The target is a glutamate synthase central-N domain-containing protein from Rhabditida, possibly just one domain of it: MMLSYLQVLKRTTYKGWRTKVIDIVYPTQHDSKGLVPALDRICSEACAAALDGYQVIVLSDRRVCRQLVAISPLLALGAVHQCLLKQQLRMKVAFSMIIYG

Our starting binder is an antibody Fv: VH: DVQLQESGPSLVKPSQTLSLTCSVTGDSITSGFRSWIRKFPGNRLEYMGYVLYSGYTTYNPSLKSRISITRDTSKNQYYLDLNSVTTEDTATYYCANDPNGYWGQGTLVTVSA VL: DIVLTQSPATLSVTPGNSVSLSCRASQSSHSPIHWYQQKSHESPRLLIKATSILLSGIPSRFSGSGSGTDFTLSINSVETEDFGMYFCQQRDGFPFTFGGGTKLEIK

Structure prediction before any mutation:
């Protein structure tokens, strides 16, 4: 049910929803040193999406594979939430999650 | 009111580094997008990259290791460096806070021997 | 990269007539399309953001519409000040890309 709803949300251009999917993964080869830069990227993409008029931000680990590790969804959500608050953009967007792991 | 102004050389020799400055007044460069966009002869626009409030940068893959966007928040300026230029880099260069509609006047840079 | 194809490349119109400019994306866009006007010797000016939101100070004769891969900028009753280049921009995927432009010129 939740996955089906999120799939409909991501694919619906007919309802006028402006949805930005942000991958919460980073290269496995970066190891622990990749986490902070990845969080910076994810937060920056979220702020950019809010500024560009997107209404929904979807944090997705769907691309996780041998070459890409996922950031904890809770950590990613918390970081993005705090970043948007600091930039006074939090009220412009709603969150949704696509979690496979 | 918000104003952006490009400055730098109008002529650069091949293989050199093109360096431009965007001076911003009426707004802080620690907000919004701080972009570089260029327009080639023939009216083709190319989005080169941006720097955000945190200093996070994103570059067009077509420019990859040649491009650097930096800033000096104390001067309210941000910068473009484009390494190893060729004549194909001849274009009008704009700095912009682009989704908000604020663009500089543009500066023509010619790359010629 | 998402390719935006604008048509026609040049559109000749007599002032007072209405026109529509096309922007087609190479893949379905979930993000709004933005429209810019650029007159000779000027920087680009944002007219419409998010496909249909008219910027403050832009005349109401401009409007935008579209979804999926097909987007349109309409100018109702073209005025002499409207001649110039028009570009669409997508911001759904980086790098953000522009269409090749439509030149609106006097007939």
């Amino acid at each position: 049910m939740m996955l089906s709803y999120l799939q409909v949300l991501k694919r619906t251009t007919y309802k006028g929803w402006r949805t930005k999917v942000i991958d919460i993964v980073y290269p496995t080869q970066h190891d622990s040193k990749g986490l902070v830069p990845a969080l910076d990227r994810i937060c920056s993409e979220a702020c950019a999406a809010a500024l560009d008029g997107y209404q929904v931000i979807v944090l997705s680990d769907r691309r996780v594979c041998r070459q890409l590790v996922a950031i904890s969804p809770l950590l990613a959500l918390g970081a993005v939430h705090q970043c948007l608050l600091k930039q006074q953009l939090r009220m412009k967007v709603a969150f949704s999650m696509i979690i496979y792991g | 009111d918000v104003q952006l102004q490009e400055s730098g050389p109008s002529l650069v020799k091949p293989s050199q580094t093109l360096s431009l400055t965007c001076s911003v007044t009426g707004d802080s460069i620690t907000s919004g997008f701080r972009s570089w966009i260029r327009k080639f002869p023939g009216n083709r626009l190319e989005y080169m990259g941006y720097v955000l409030y945190s200093g996070y940068t994103t570059y067009n893959p077509s420019l990859k290791s040649r491009i650097s966007i930096t800033r000096d928040t104390s001067k309210n300026q941000y910068y473009l460096d484009l390494n190893s230029v060729t004549t194909e880099d001849t274009a009008t260069y704009y700095c912009a806070n682009d989704p908000n509609g604020y663009w500089g006047q543009g500066t023509l840079v010619t790359v010629s021997a | 990269d998402i390719v935006l194809t604008q048509s026609p490349a040049t559109l000749s119109v007599t002032p007072g007539n209405s026109v529509s400019l096309s922007c087609r994306a190479s893949q379905s866009s979930h993000s709004p399309i933005h429209w810019y006007q650029q007159k000779s010797h000027e920087s680009p000016r944002l007219l419409i953001k998010a496909t249909s939101i008219l910027l403050s100070g832009i005349p109401s004769r401009f409007s935008g519409s579209g979804s999926g891969t097909d987007f349109t900028l309409s100018i109702n009753s073209v005025e002499t000040e409207d001649f110039g280049m028009y570009f669409c921009q997508q911001r759904d995927g980086f790098p953000f890309t522009f269409g090749g432009g439509t030149k609106l010129e006097i007939k």

The site combines a helical face, including Asp40, Ser44, Cys47, Ala48, Leu51, Asp52, Cys83 and Gln87, with a strand and loop patch around Arg18, Lys20 and Tyr54. Antibody residues carry H: or L: for heavy or light chain, target residues have no prefix, and numbering is sequential along each chain.

Every structure and binding effect here is inferred by computation, not observed. We compare each candidate with the baseline, the best design so far, and carry its swaps forward only when I say so.

## Candidate 1

We begin with L:Phe96Glu, and computed binding drops sharply. This CDR-L3 phenylalanine only grazes Asp52, and the candidate cannot be placed reliably. Putting one carboxylate near another may be the trouble, as may losing a ring that supports the loop.

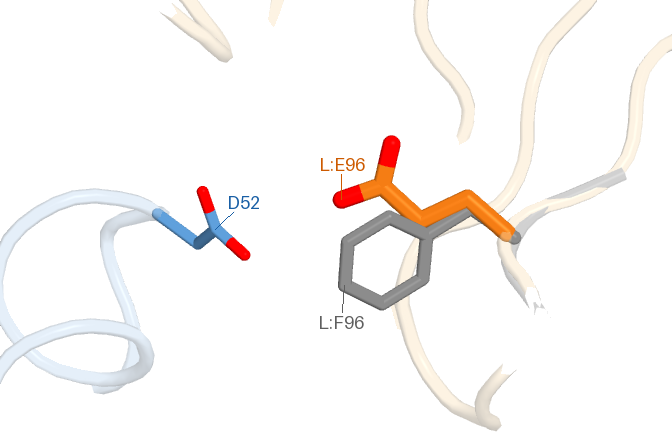
L:Phe96Glu near Asp52, overlaid on the baseline pose, with the old side chain gray, the new one orange and target residues blue. Throughout, dashed lines are the polar contacts of just the one model drawn; the text counts only contacts that most of the models share.

## Candidate 2

With L:Pro32Gln/L:Arg91Lys, computed binding goes down. In the baseline, the CDR-L1 proline rests against Arg18 and the CDR-L3 arginine forms a salt bridge with Asp52. Lysine keeps the charge, but without a trustworthy pose we cannot tell which swap hurts.

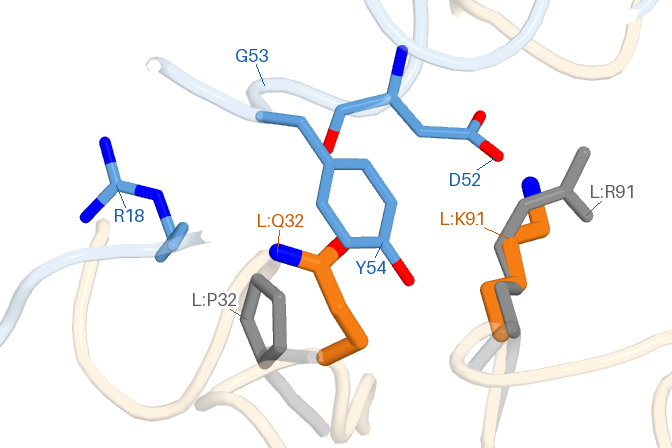
L:Pro32Gln/L:Arg91Lys overlaid on the baseline pose, with Arg18, Asp52 and Tyr54.

## Candidate 3

H:Tyr56Phe/H:Pro99Leu lowers computed binding. The CDR-H2 tyrosine lies across Asp40, Arg41 and Ser44, a polar surface that may suit its hydroxyl. The proline, just brushing Asp52, may stiffen CDR-H3. The new pose is too uncertain to separate these ideas.

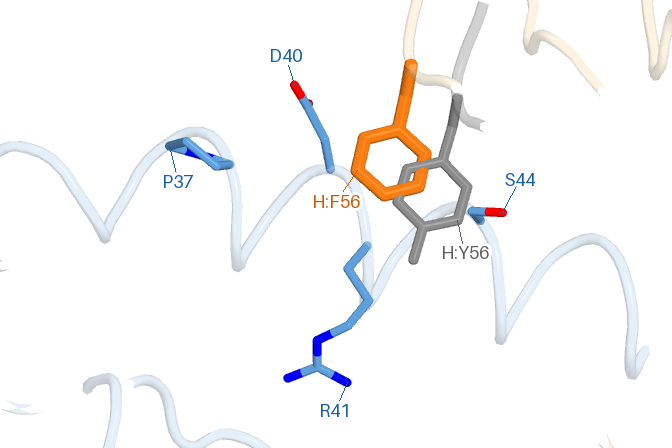
H:Tyr56Phe beside Asp40, Arg41 and Ser44.

## Candidate 4

Next is H:Gly32Tyr/H:Phe33Tyr/H:Leu52Lys, and computed binding goes far down. Originally, the CDR-H1 glycine skims Leu51, its neighboring phenylalanine covers Ala48, Leu51 and Asp52, and the CDR-H2 leucine meets Ser44. No dependable pose emerges; added bulk and charge may fit poorly against the helix.

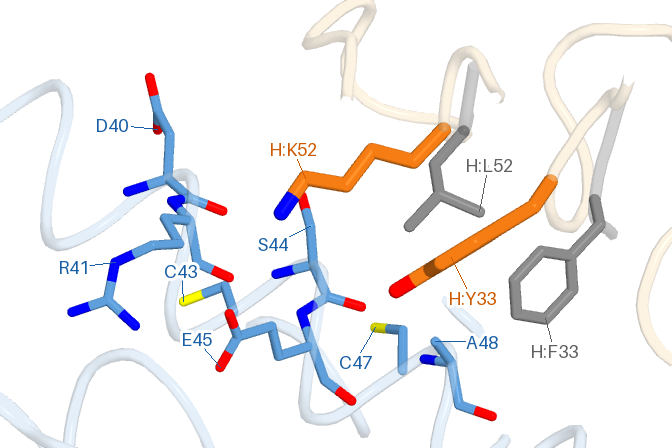
H:Phe33Tyr/H:Leu52Lys overlaid on the baseline pose, with Ser44, Cys47 and Ala48.

## Candidate 5

For H:Leu52Phe, computed binding goes up. Where leucine packs only against Ser44, the ring also reaches Cys43, Cys47 and Cys83, so a broad nonpolar side chain seems to suit this cysteine-rich patch. The H:Gly32 backbone gains a hydrogen bond to Gln87, while L:Ser31 loses one to Tyr54. This becomes our baseline.

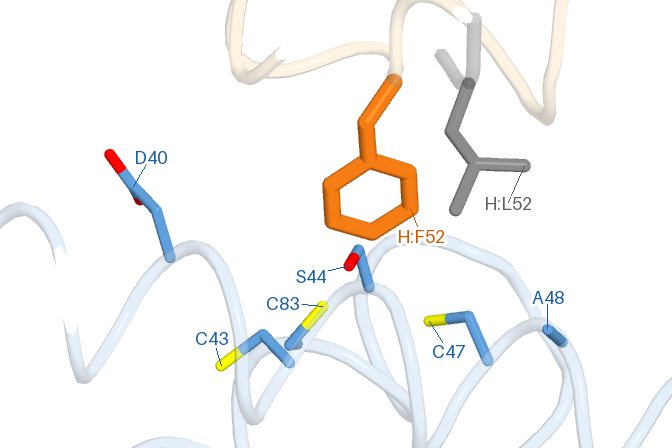
H:Leu52Phe among Cys43, Ser44, Cys47 and Cys83.

## Candidate 6

Under H:Tyr53Trp/L:His30Lys/L:Pro32Asp, computed binding falls. The CDR-H2 tryptophan keeps tyrosine's contacts with Cys83 and Gln87 and adds Lys86, while L:30 in CDR-L1 remains peripheral. The aspartate hydrogen-bonds to Tyr54, but gives up Arg18 and sits close to Asp52. That repulsion is a plausible cost.

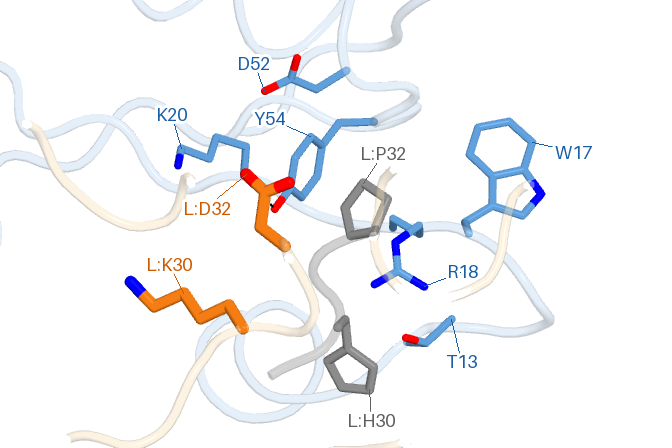
L:His30Lys/L:Pro32Asp with Arg18, Asp52 and Tyr54.

## Candidate 7

L:His30Ile/L:Pro32Trp takes computed binding down. Isoleucine loses histidine's faint contacts, and tryptophan adds Gly53 to proline's Arg18 and Tyr54. Meanwhile, L:His34 leaves Asp52, and the framework residue L:Lys49 loses its hydrogen bond to the Leu51 backbone. Perhaps the large ring pushes its neighbors away.

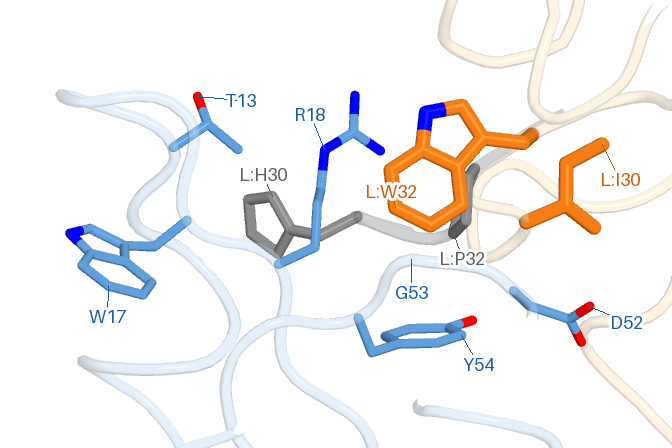
L:His30Ile/L:Pro32Trp with Arg18, Gly53 and Tyr54.

## Candidate 8

With L:Gly93Glu, computed binding is essentially unchanged. The CDR-L3 glycine is at the edge of Lys20's reach, and glutamate finds no lasting partner. An opposite charge nearby does not guarantee a salt bridge.

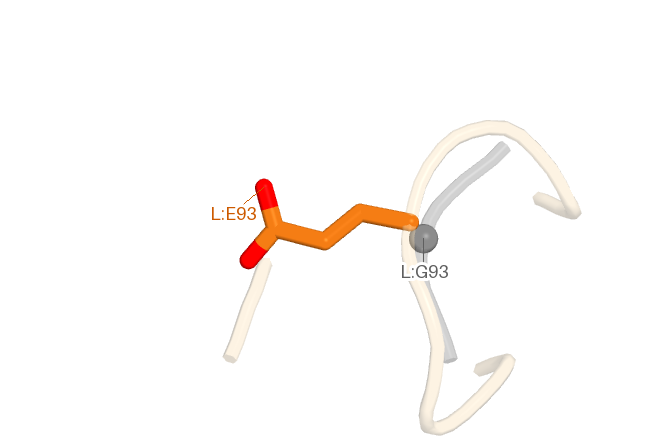
L:Gly93Glu, with no target residue close enough to draw.

## Candidate 9

H:Phe33Ile/H:Asp98Ile/L:Asp92Tyr leaves computed binding about level. H:33 retreats from Ser44, Cys47 and Leu51, keeping only Ala48, and H:98 in CDR-H3 stays unengaged. In CDR-L3, tyrosine trades a salt bridge to Lys20 and a hydrogen bond to Tyr54 for packing against Lys20, retaining the backbone bond there. New hydrogen bonds to Gln87 and Asp40 may offset the losses.

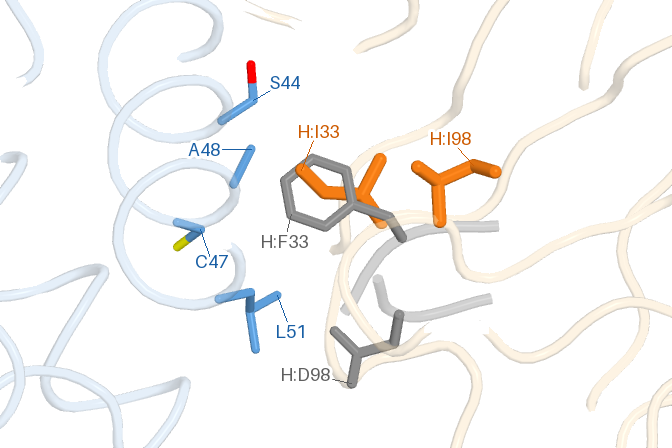
H:Phe33Ile/H:Asp98Ile with Ser44, Cys47, Ala48 and Leu51.

## Candidate 10

Given H:Asp98His alone, computed binding holds roughly steady. Unlike aspartate, histidine engages the target, touching Leu51 and hydrogen-bonding to Asp52. But L:Lys49 loses its bond to the Leu51 backbone, which may cancel the benefit.

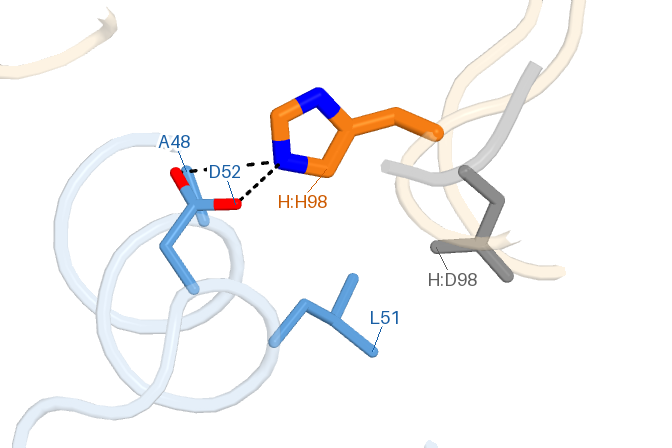
H:Asp98His beside Ala48, Leu51 and Asp52.

## Candidate 11

Computed binding goes down with H:Ser31Asn/L:Pro32Ser/L:Ala50Arg. The CDR-H1 swap still hardly reaches Gln87, while serine gives up proline's packing on Arg18 and Tyr54. In CDR-L2, arginine presses on Arg18, Asp52 and Gly53, which alanine only grazes, bringing two positive charges together. Repulsion and lost packing could both contribute.

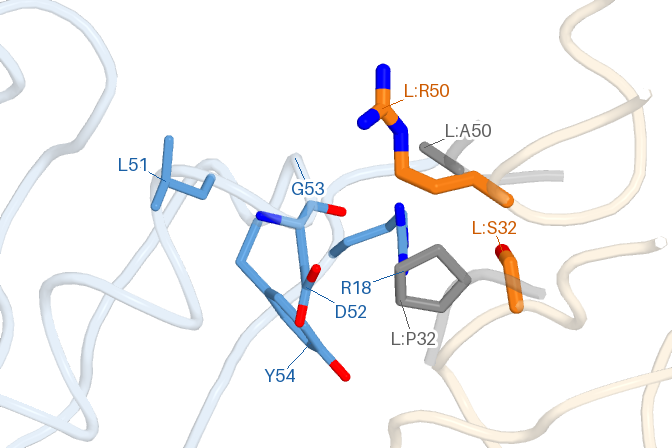
L:Pro32Ser/L:Ala50Arg with Arg18, Asp52, Gly53 and Tyr54.

## Candidate 12

H:Phe52His/L:Lys49Arg reduces computed binding. The pose shifts: histidine abandons the cysteines for Asp40 and Arg41, hydrogen-bonding to Ser44, and H:Gly32 releases Gln87. Arginine gains a salt bridge with Asp52 but loses lysine's bond to Leu51. A polar ring appears to be a poor substitute on the cysteine patch, though two things change here.

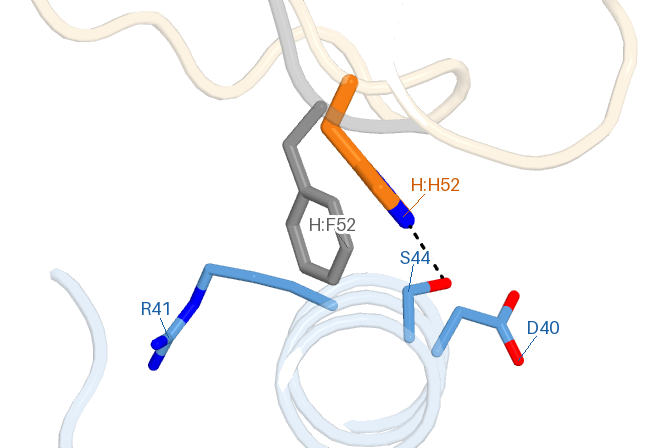
H:Phe52His with Asp40, Arg41 and Ser44, the baseline overlaid on the new pose.

## Candidate 13

Now take H:Asp98His/L:Ser31Thr/L:Ile53Gln: computed binding rises. Histidine again bonds to Asp52, and this time packs against Ala48, Leu51 and Asp52. Neither the CDR-L1 threonine nor the CDR-L2 glutamine holds a target contact. Since histidine alone is neutral, the gain seems to need one or both, for reasons the contacts leave unclear. All three join the baseline.

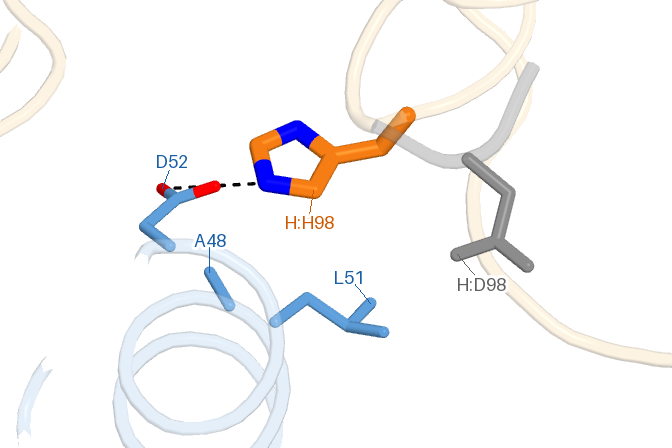
H:Asp98His with Ala48, Leu51 and Asp52.

## Candidate 14

H:Phe33Pro/H:Ser54Asn/L:Pro32Val sends computed binding up. Proline keeps only the Ala48 contact, but H:His98 now bonds to the Ala48 backbone and H:Pro99 meets Leu51, suggesting that CDR-H3 has room to settle. In CDR-H2, asparagine turns serine's passing contact with Asp40 into a backbone hydrogen bond. Valine preserves the packing on Arg18 and Tyr54, though L:Asp92 loses its salt bridge. We keep the set, without crediting any single swap.

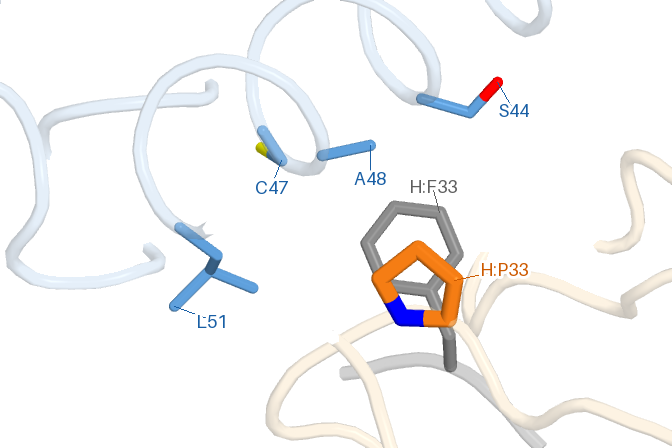
H:Phe33Pro with Ser44, Cys47, Ala48 and Leu51.

## Candidate 15

With H:Thr30Gly/L:Arg91Asn, computed binding goes up. The CDR-H1 glycine keeps threonine's backbone bond to Gln87, and H:Gly32 regains its own. Asparagine replaces the Asp52 salt bridge with a hydrogen bond, and L:His34 adds another. Flexibility in one loop and a compact donor in the other may let these bonds form. Both swaps enter the baseline.

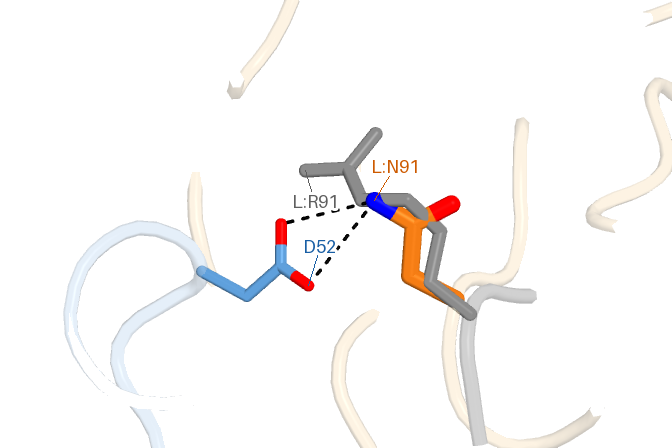
L:Arg91Asn beside Asp52.

## Candidate 16

For H:Gly30Thr/L:Val32Ser/L:Asp92Glu, computed binding plunges. Threonine retains the Gln87 bond. Serine hydrogen-bonds to Arg18 but surrenders valine's packing there and on Tyr54, while glutamate loses aspartate's backbone bond to Tyr54. Contacts from H:Tyr50 to Ser44 and from H:His98 to the Ala48 backbone also go, so the loosening seems widespread.

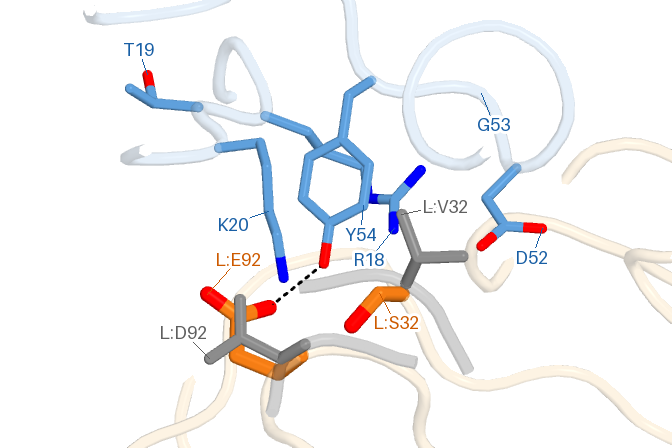
L:Val32Ser/L:Asp92Glu with Arg18, Lys20 and Tyr54.

## Candidate 17

L:Asp92Glu by itself barely moves computed binding. The hydrogen bonds to Tyr54 disappear, while the backbone bond to Lys20 survives. So the previous drop probably involves the other swaps, with the lost L:32 packing a reasonable suspect.

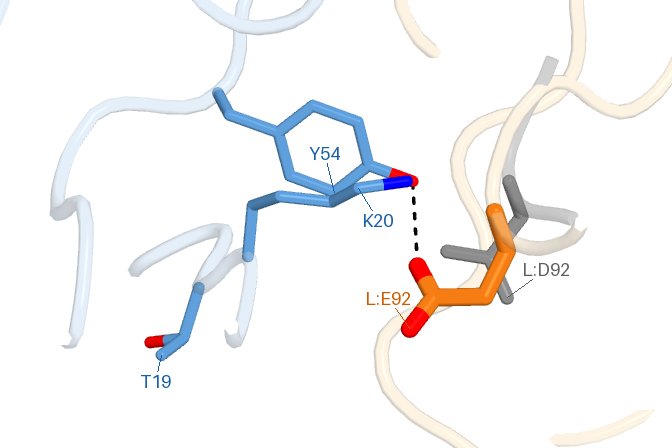
L:Asp92Glu beside Thr19, Lys20 and Tyr54.

## Candidate 18

With H:Ser31Thr/L:Asp92Leu, computed binding goes steeply down. Serine only skims Gln87, whereas aspartate bonds to Lys20 and Tyr54, and the candidate has no reliable pose. Leucine may suit this polar edge less than aspartate, glutamate or tyrosine, which can all hydrogen-bond, but threonine could also be responsible.

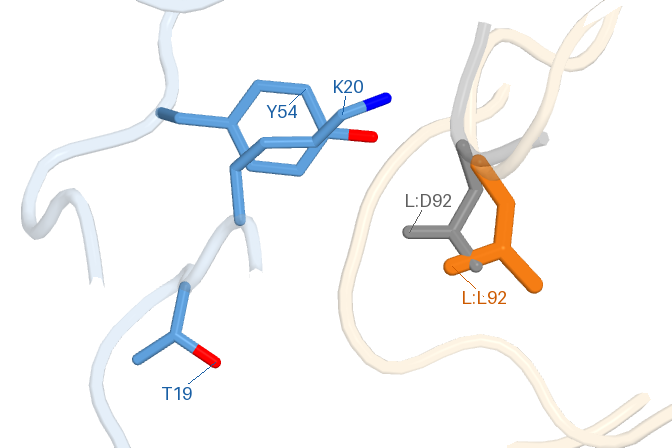
L:Asp92Leu overlaid on the baseline pose, with Thr19, Lys20 and Tyr54.

## What the predictions favor

The best design is candidate 15, with a confidently modelled interface and computed binding far above the start: VH: DVQLQESGPSLVKPSQTLSLTCSVTGDSIGSGPRSWIRKFPGNRLEYMGYVFYNGYTTYNPSLKSRISITRDTSKNQYYLDLNSVTTEDTATYYCANHPNGYWGQGTLVTVSA VL: DIVLTQSPATLSVTPGNSVSLSCRASQSSHTVIHWYQQKSHESPRLLIKATSQLLSGIPSRFSGSGSGTDFTLSINSVETEDFGMYFCQQNDGFPFTFGGGTKLEIK

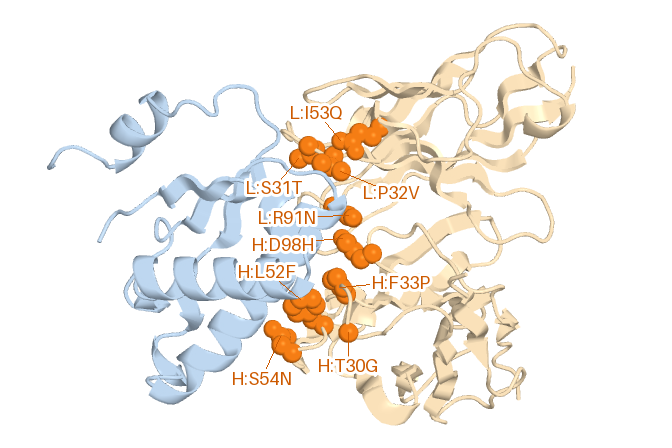
The final complex, with the target pale blue, the binder pale orange and side chains that differ from the start as orange spheres.

On the helical face, the predictions favor a nonpolar aromatic at H:52, covering Cys43, Cys47 and Cys83. That is our one gain traced to a single swap. Around it, H:Tyr50, H:Tyr53 and H:Tyr56 lie against the helices, H:Asn54 bonds to Asp40, and the glycines at H:30 and H:32 offer their backbones to Gln87. A compact proline is enough at H:33.

Asp52 is best served in these models by several hydrogen-bond partners, H:His98, L:His34 and L:Asn91, with no need for the original salt bridge. Arg18 and Tyr54 appear to prefer a modest nonpolar side chain such as valine at L:32, and L:92 does well with a polar group and its backbone bonded to Lys20.

What to avoid is less certain, since most swaps come in groups. The predictions argue against acids near Asp52, arginine beside Arg18, polar or very bulky residues at L:32, leucine at L:92, and lysine or histidine on the cysteine patch.